Researcher: The target is a TIGR03757 family integrating conjugative element protein from Pseudomonadota.

Target sequence: MATFVLAIGSAALGGTAAAEVKVFTTRVLPVKAPADVAIVYLDTASTLEARLSADLPSDPRRARDAALQRLREGGAKLQRDLAAAYQDVSEAWSLGITTLPAVVVDRRYVVYGNSNVASAIARIEAFRRTQP

Starting minibinder: MEKERIPIDRTPPPLPDSPRNPEEYFRAAKEGAIEALEELEEILEDNPDPDAETIKRALKKLKPGEGFLKALEKASRNRRR

Folding the sequences together gives this model.
């Protein structure tokens, strides 16, 4: 039993009036989603930290060189990814997300705990058809 | 249907760190993480032979605002019945 809130804007692609679907999760809570569904990972800052520190050599000079190379290869993209990670967490909070995974439709409807995203969307669509 | 709350409750959950301004909380965390990334590069450029604790300490600064995410992860585990 879980309770929840608003997602960010929608875009119509391909000239159809399509529902906006966002999935909030972490990498340890995998989901199966259609290719056109946005999956928002809330653990990206931890993932970036882990990738920068992964398999560093025990020798300090070699560890320094490896870490610095990773930072330089990431460059501005690392900064953008880290900033986006915190923006995504803020979005989940503002939507009232309280458990994961969360499938959110049109910033109004949410299904929690269903890793099959197509199934969650179908449940939301069936619910919408029962509304006055 | 009651097990899957379909209409969204629009009340954002309380933040674990009890900030005065929730939007400032996330902005400060983002800014702090970006600063920490820049500091890490400076530390590594200036120190050709850093000890492991220096690297670990700098890396941990990339995650200054994880309280809300940890609360979500805990709630998600507790849904097991």
């Amino acid at each position: 039993m879980a309770t929840f809130v608003l997602a960010i804007g929608s875009a119509a692609l391909g000239g159809t009036a399509a529902a906006e679907v966002k999935v909030f999760t972490t990498r340890v809570l995998p989901v199966k989603a259609p290719a056109d569904v946005a999956i928002v990972y809330l653990d990206t800052a931890s993932t970036l930290e882990a990738r920068l520190s992964a398999d560093l050599p025990s020798d300090p000079r070699r560890a320094r060189d490896a870490a610095l190379q990773r930072l330089r290869e990431g460059g501005a993209k690392l900064q953008r990814d880290l900033a986006a990670a915190y923006q995504d967490v803020s979005e989940a909070w503002s939507l009232g997300i309280t458990t994961l995974p969360a499938v959110v439709v049109d910033r109004r409807y949410v299904v929690y705990g269903n890793s099959n995203v197509a199934s969650a969307i179908a449940r939301i669509e069936a619910f919408r058809r029962t509304q006055p | 249907m009651e097990k899957e709350r379909i209409p969204i409750d629009r009340t954002p959950p309380p933040l674990p760190d009890s900030p005065r301004n929730p939007e400032e909380y996330f902005r400060a965390a983002k800014e702090g993480a970006i600063e920490a990334l820049e500091e890490l590069e400076e530390i590594l450029e200036d120190n050709p032979d850093p000890d492991a604790e220096t690297i670990k300490r700098a890396l941990k600064k990339l995650k200054p605002g994880e309280g809300f995410l940890k609360a979500l992860e805990k709630a998600s585990r507790n849904r097991r019945r």

Every structure and outcome here is a prediction, and nothing has been measured.

The first trial swaps binder Asp9 to Gly, Pro50 to Ile and Lys60 to Arg. What happens?

Modeller: Predicted binding is stronger, so this becomes the parent, the design to beat. Ile50 rests on target Arg64 as proline did, while Gly9 and Arg60 only graze the target. Binder Ile55 and Lys56 gain packing on target Leu56, which may outweigh binder Pro13 leaving target Trp93. No single swap can take the credit.

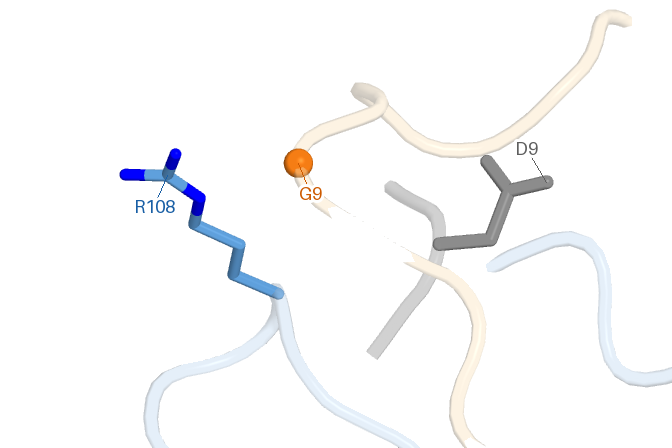
Asp9 to Gly near Arg108, with the old side chain gray, the new residue orange and target residues blue. Throughout, dashed lines are the polar contacts of just the one model drawn; the text counts only contacts that most of the models share.

Researcher: What about Glu4 to Asp, Leu37 to Phe and Leu69 to Ala?

Modeller: Together they are expected to hurt, so the parent stays. Asp4 gains a salt bridge to target Arg123, Phe37 in the first helix reaches target Leu71, and Ala69 still touches target Leu42. Binder Glu38 and Arg79 lose contacts, but the cause is unclear.

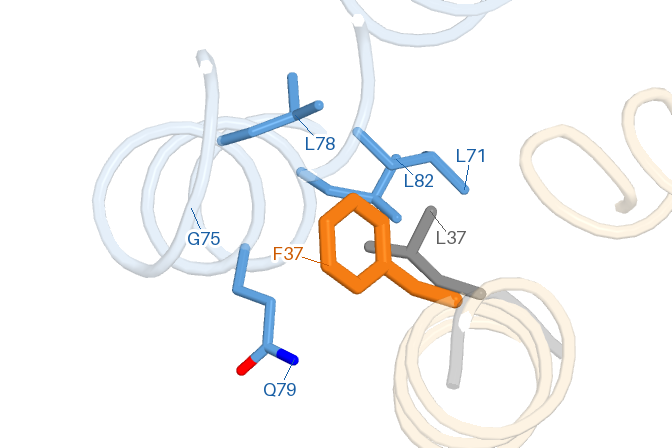
Leu37 to Phe, with target Leu71, Leu78, Gln79 and Leu82.

Researcher: And Ile34 to Thr, Asp49 to Ala and Asp51 to Val?

Modeller: Predicted binding is far weaker, and the binder cannot be placed reliably. In the parent, Ile34 lies against target Gln79 and Leu82, and Asp49 pairs with target Arg61. Smaller, polar threonine may suit that patch poorly, though the swaps cannot be separated.

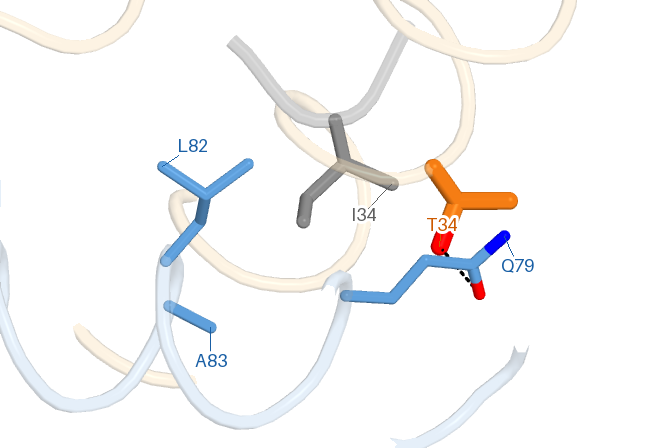
Ile34 to Thr, with target Gln79, Leu82 and Ala83.

Researcher: Glu2 to Lys, Glu4 to Phe and Ser76 to Thr?

Modeller: Little change is predicted, and ties leave the parent in place. Lys2 has no lasting contact, while Phe4 finds target Phe127. Thr76 keeps serine's hydrogen bond to the backbone of target Leu100, as its hydroxyl allows.

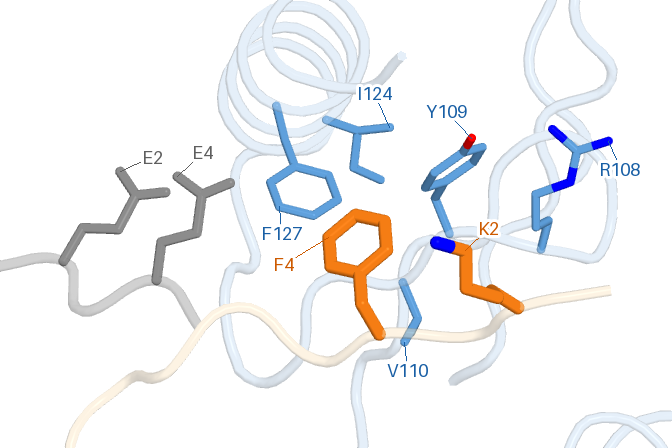
Glu4 to Phe and Glu2 to Lys, with target Arg108, Tyr109, Val110, Ile124 and Phe127.

Researcher: How does Ile6 to Pro fare?

Modeller: It is expected neither to help nor to hurt. In this parent, Ile6 in the N-terminal tail only brushes target Val110, Val111 and Arg123, and proline brushes Tyr112, so there seems little to lose.

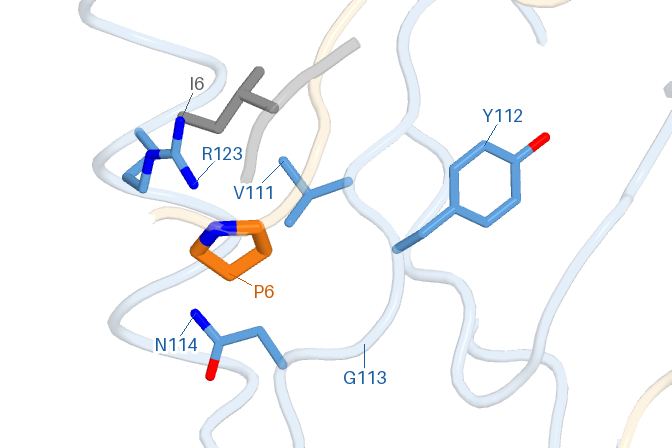
Ile6 to Pro, with target Val111, Tyr112 and Arg123.

Researcher: And Lys56 to Ala, in the second helix?

Modeller: That is expected to hurt. Lysine packs against target Leu56, and alanine makes no lasting contact. Lysine's long hydrocarbon stem probably serves as a nonpolar surface that a methyl group cannot replace.

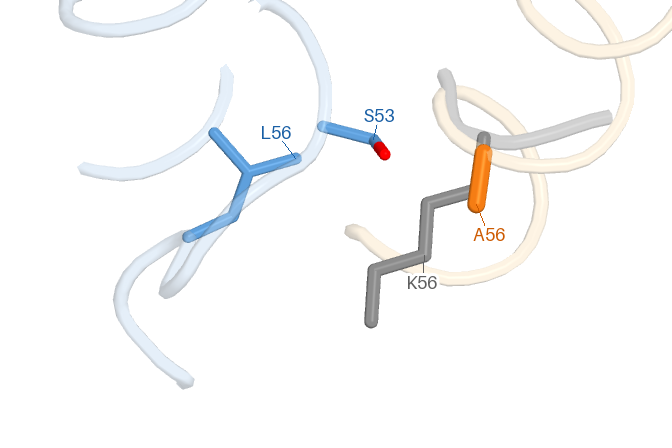
Lys56 to Ala, with target Ser53 and Leu56.

Researcher: What does Thr11 to Pro do?

Modeller: Predicted binding holds level. Neither residue steadily touches the target from this loop, and new contacts between binder Glu4 and target Asn114 bring no evident benefit.

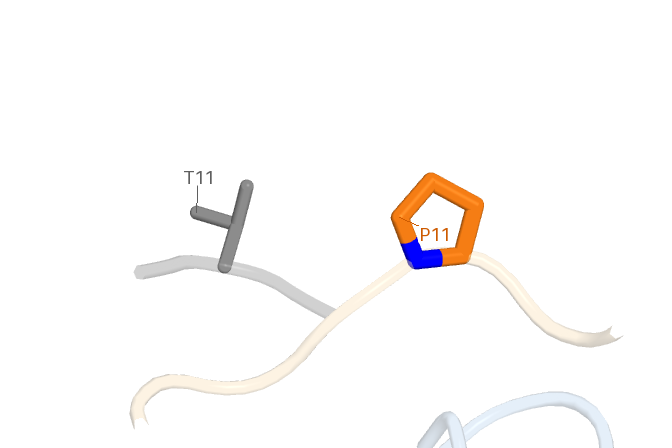
Thr11 to Pro, with no target residue close enough to draw.

Researcher: Glu38 to Gln, in the first helix?

Modeller: No real difference is expected. Both side chains hydrogen-bond to target Gln79, which suggests this contact does not need a charge.

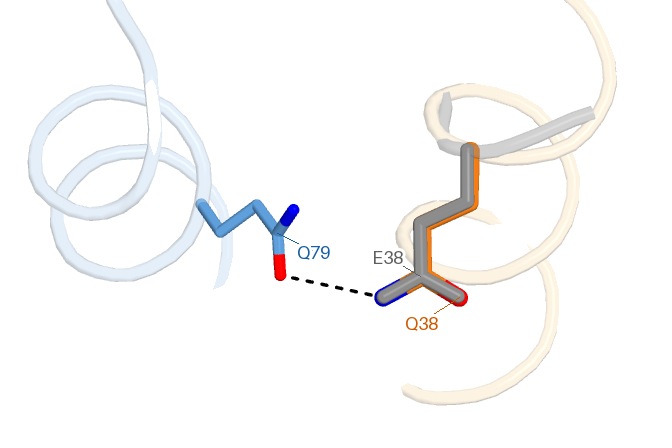
Glu38 to Gln, with target Gln79.

Researcher: What about Pro64 to Asn, in the loop after the second helix?

Modeller: It is expected to help, and is carried into a new parent. Proline packs on target Tyr86, which asparagine scarcely reaches, and a few other contacts go too. However, binder Ile6 gains target Tyr109, and binder Ile8 pairs backbone to backbone with target Arg108. The benefit may be indirect, through a better seated tail.

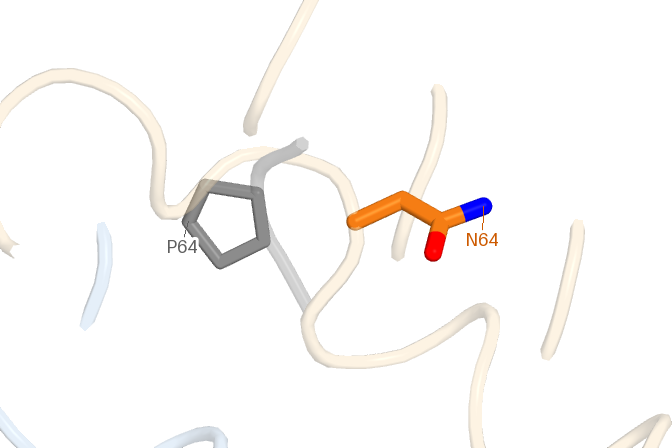
Pro64 to Asn, with no target residue close enough to draw.

Researcher: And its neighbour, Lys63 to Leu?

Modeller: Predicted binding is weaker. Leucine packs on target Ala45, Ser46 and Glu49, but cannot form lysine's salt bridge to Glu49. That acidic spot appears to prefer a positive partner. The binder's tail also loses some packing.

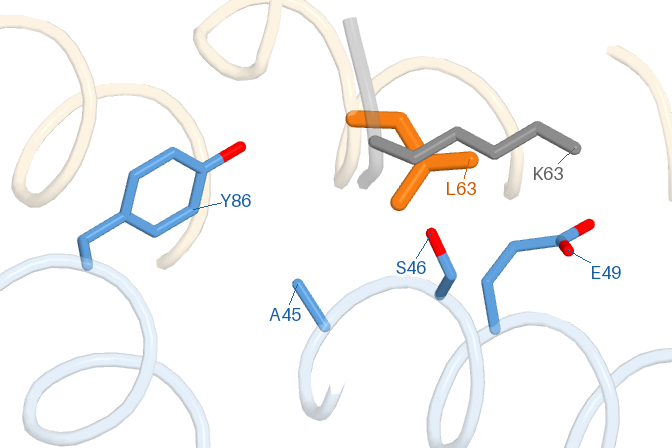
Lys63 to Leu, with target Ala45, Ser46, Glu49 and Tyr86.

Researcher: Leu37 to Ala, Ile55 to Phe and Glu66 to Arg?

Modeller: These are expected to hurt badly, and no trustworthy complex emerges. In the parent, Leu37 covers target Leu78 and Leu82, Ile55 fits against target Leu56, Ala63 and Ala67, and Glu66 hydrogen-bonds to target Ser46. Lost packing, crowding or the reversed charge could each be responsible.

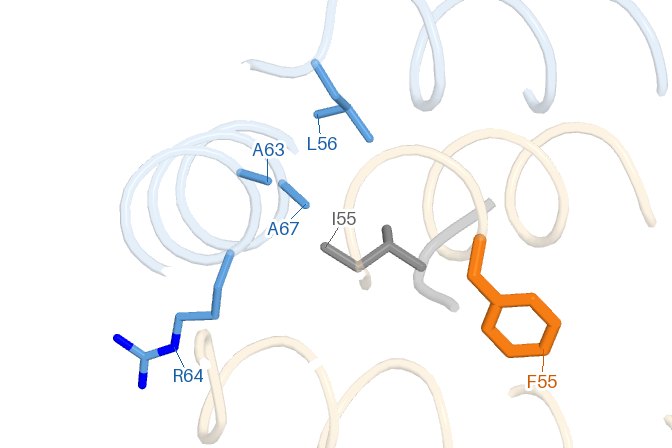
Ile55 to Phe laid onto the parent's pose, with target Leu56, Ala63, Arg64 and Ala67.

Researcher: How about Phe68 to Tyr, in the third helix?

Modeller: Predicted binding is about the same. The ring stays on target Val89 and Trp93, and tyrosine adds hydrogen bonds to the target backbone at Ala92, Trp93 and Ile97. These may only repay the cost of taking a hydroxyl out of water.

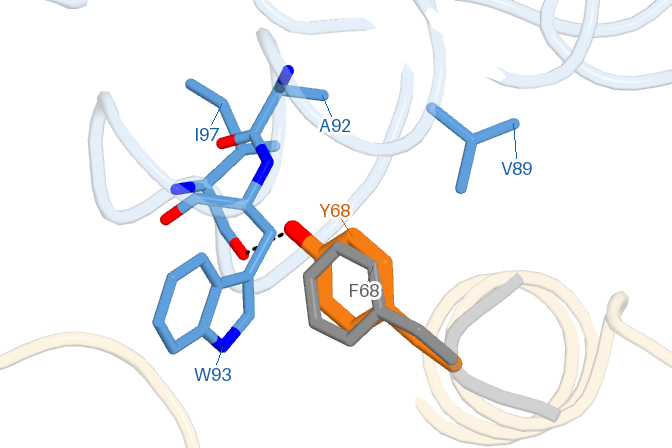
Phe68 to Tyr, with target Val89, Ala92, Trp93 and Ile97.

Researcher: Ile6 to Val?

Modeller: It is expected to make little difference. Ile6 now packs on target Tyr109, Val111, Ile124 and Phe127, whereas the shorter valine only skims the target's strand. The contacts don't explain why this costs so little.

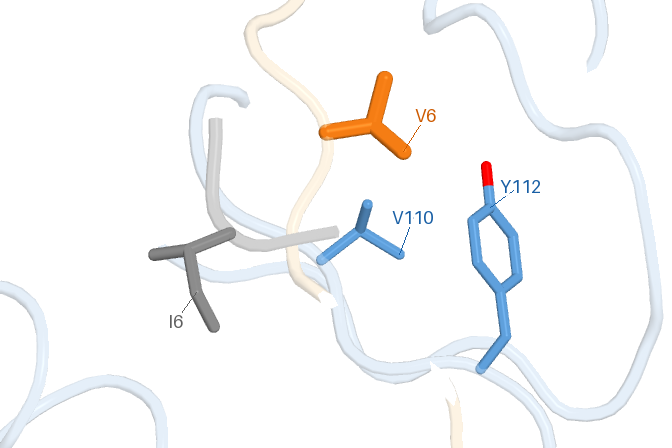
Ile6 to Val, with target Val110 and Tyr112.

Researcher: What if Asp17 to Pro joins Phe68 to Tyr and Ser76 to Thr?

Modeller: Predicted binding stays much as in the parent. Pro17 just grazes target Trp93, Tyr68 again hydrogen-bonds to the target backbone, and Thr76 keeps the bond to target Leu100. Both conservative swaps again look tolerated.

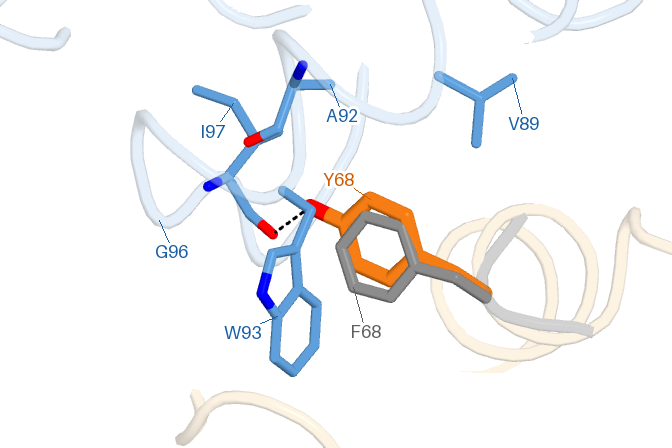
Phe68 to Tyr, with target Val89, Ala92, Trp93 and Ile97.

Researcher: Phe26 to Tyr, Ala29 to Lys and Glu45 to Tyr, all in the first helix?

Modeller: The combination is expected to hurt. Tyr26 keeps target Val89, Ser90 and Trp93, and Lys29 still meets target Tyr86. Tyr45 loses glutamate's packing on target Leu68 and its salt bridge to target Arg72, a plausible but unproven cause.

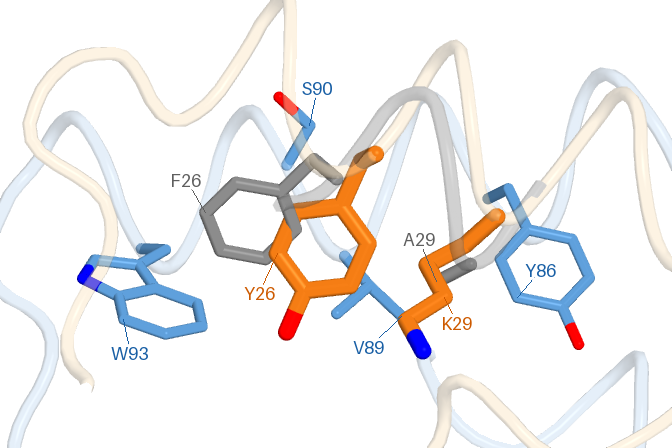
Phe26 to Tyr and Ala29 to Lys, with target Tyr86, Val89, Ser90 and Trp93.

Researcher: And Pro7 to Asp, Glu45 to Ala and Gly65 to Tyr?

Modeller: Predicted binding comes out weaker. Ala45 also gives up target Leu68 and Arg72, which points again to the glutamate without isolating it. Asp7 trades packing on target Phe127 for a backbone bond to Val110, and Tyr65 packs on target Tyr86 but loses glycine's hydrogen bond there.

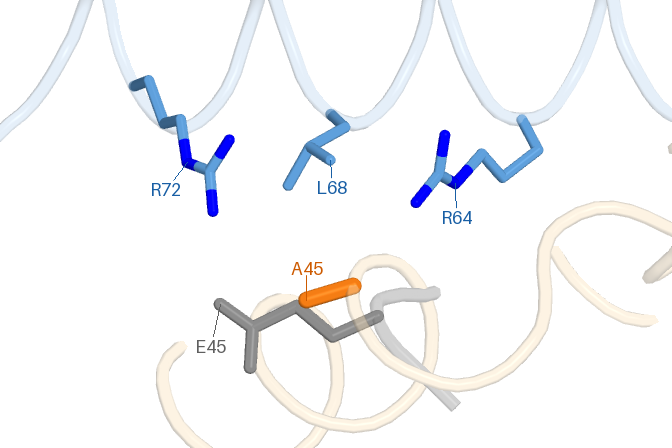
Glu45 to Ala, with target Arg64, Leu68 and Arg72.

Researcher: What does Asp49 to Gly do?

Modeller: Predicted binding hardly moves, although this loop loses its salt bridge to target Arg61. That pairing seems dispensable, so its loss alone is unlikely to explain the earlier trial containing Ala49.

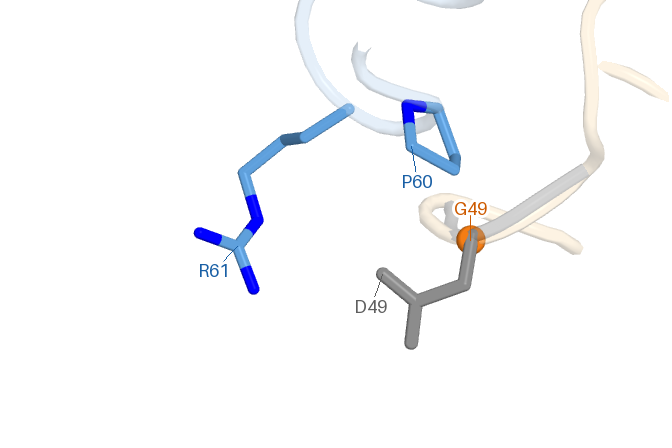
Asp49 to Gly, with target Pro60 and Arg61.

Researcher: Leu62 to Trp, in the second helix?

Modeller: Predicted binding is much weaker. Tryptophan keeps leucine's backbone hydrogen bond to target Tyr86 and adds packing on target Leu48, Glu49, Leu52 and Leu82. Yet binder Ile6, Pro13 and Lys63 each lose a contact. The bulky ring may wedge the binder out of position.

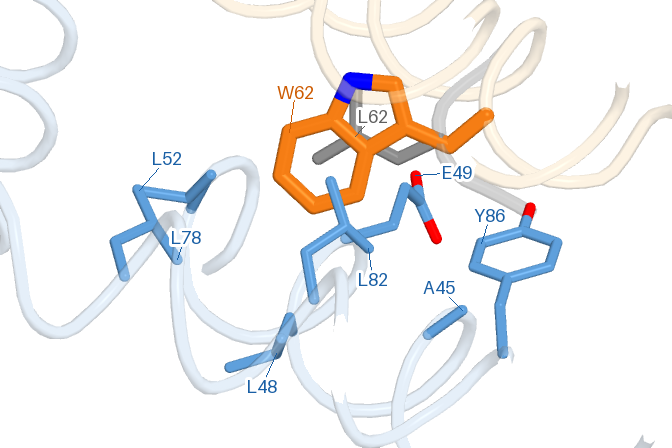
Leu62 to Trp, with target Leu48, Glu49, Leu52, Leu82 and Tyr86.

Researcher: Which design is best overall?

Modeller: The parent carrying Asp9 to Gly, Pro50 to Ile, Lys60 to Arg and Pro64 to Asn. Its predicted binding is far stronger than the starting design's, with a confidently modelled interface.

Its sequence is: MEKERIPIGRTPPPLPDSPRNPEEYFRAAKEGAIEALEELEEILEDNPDIDAETIKRALRKLKNGEGFLKALEKASRNRRR

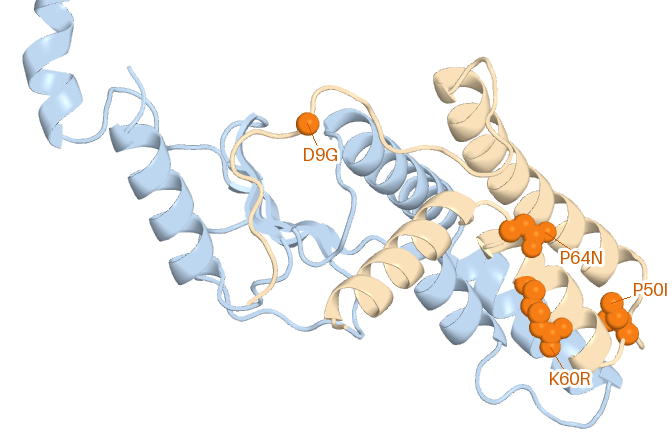
The final complex, with the target pale blue, the binder pale orange and changed side chains as orange spheres.

Researcher: What does this target want from a binder?

Modeller: The predictions favor nonpolar cover along its helices. Binder Phe26 and an aromatic ring at 68 meet target Val89 and Trp93, binder Ile34 and Leu37 meet target Leu82, and binder Ile55 and the long stem of Lys56 meet target Leu56. Only some of these positions were varied alone.

Among polar contacts, they favor a positive residue at binder 63 for target Glu49 and, less certainly, glutamate at 45 for target Arg72. Serine or threonine at 76 can bond to the backbone of target Leu100. Asparagine is preferred to proline at binder 64, while positions 6, 11, 38 and 49 tolerate the single swaps tried.

They argue against shortening binder Lys56, making Lys63 nonpolar or putting tryptophan at 62, where extra contacts come with much weaker predicted binding.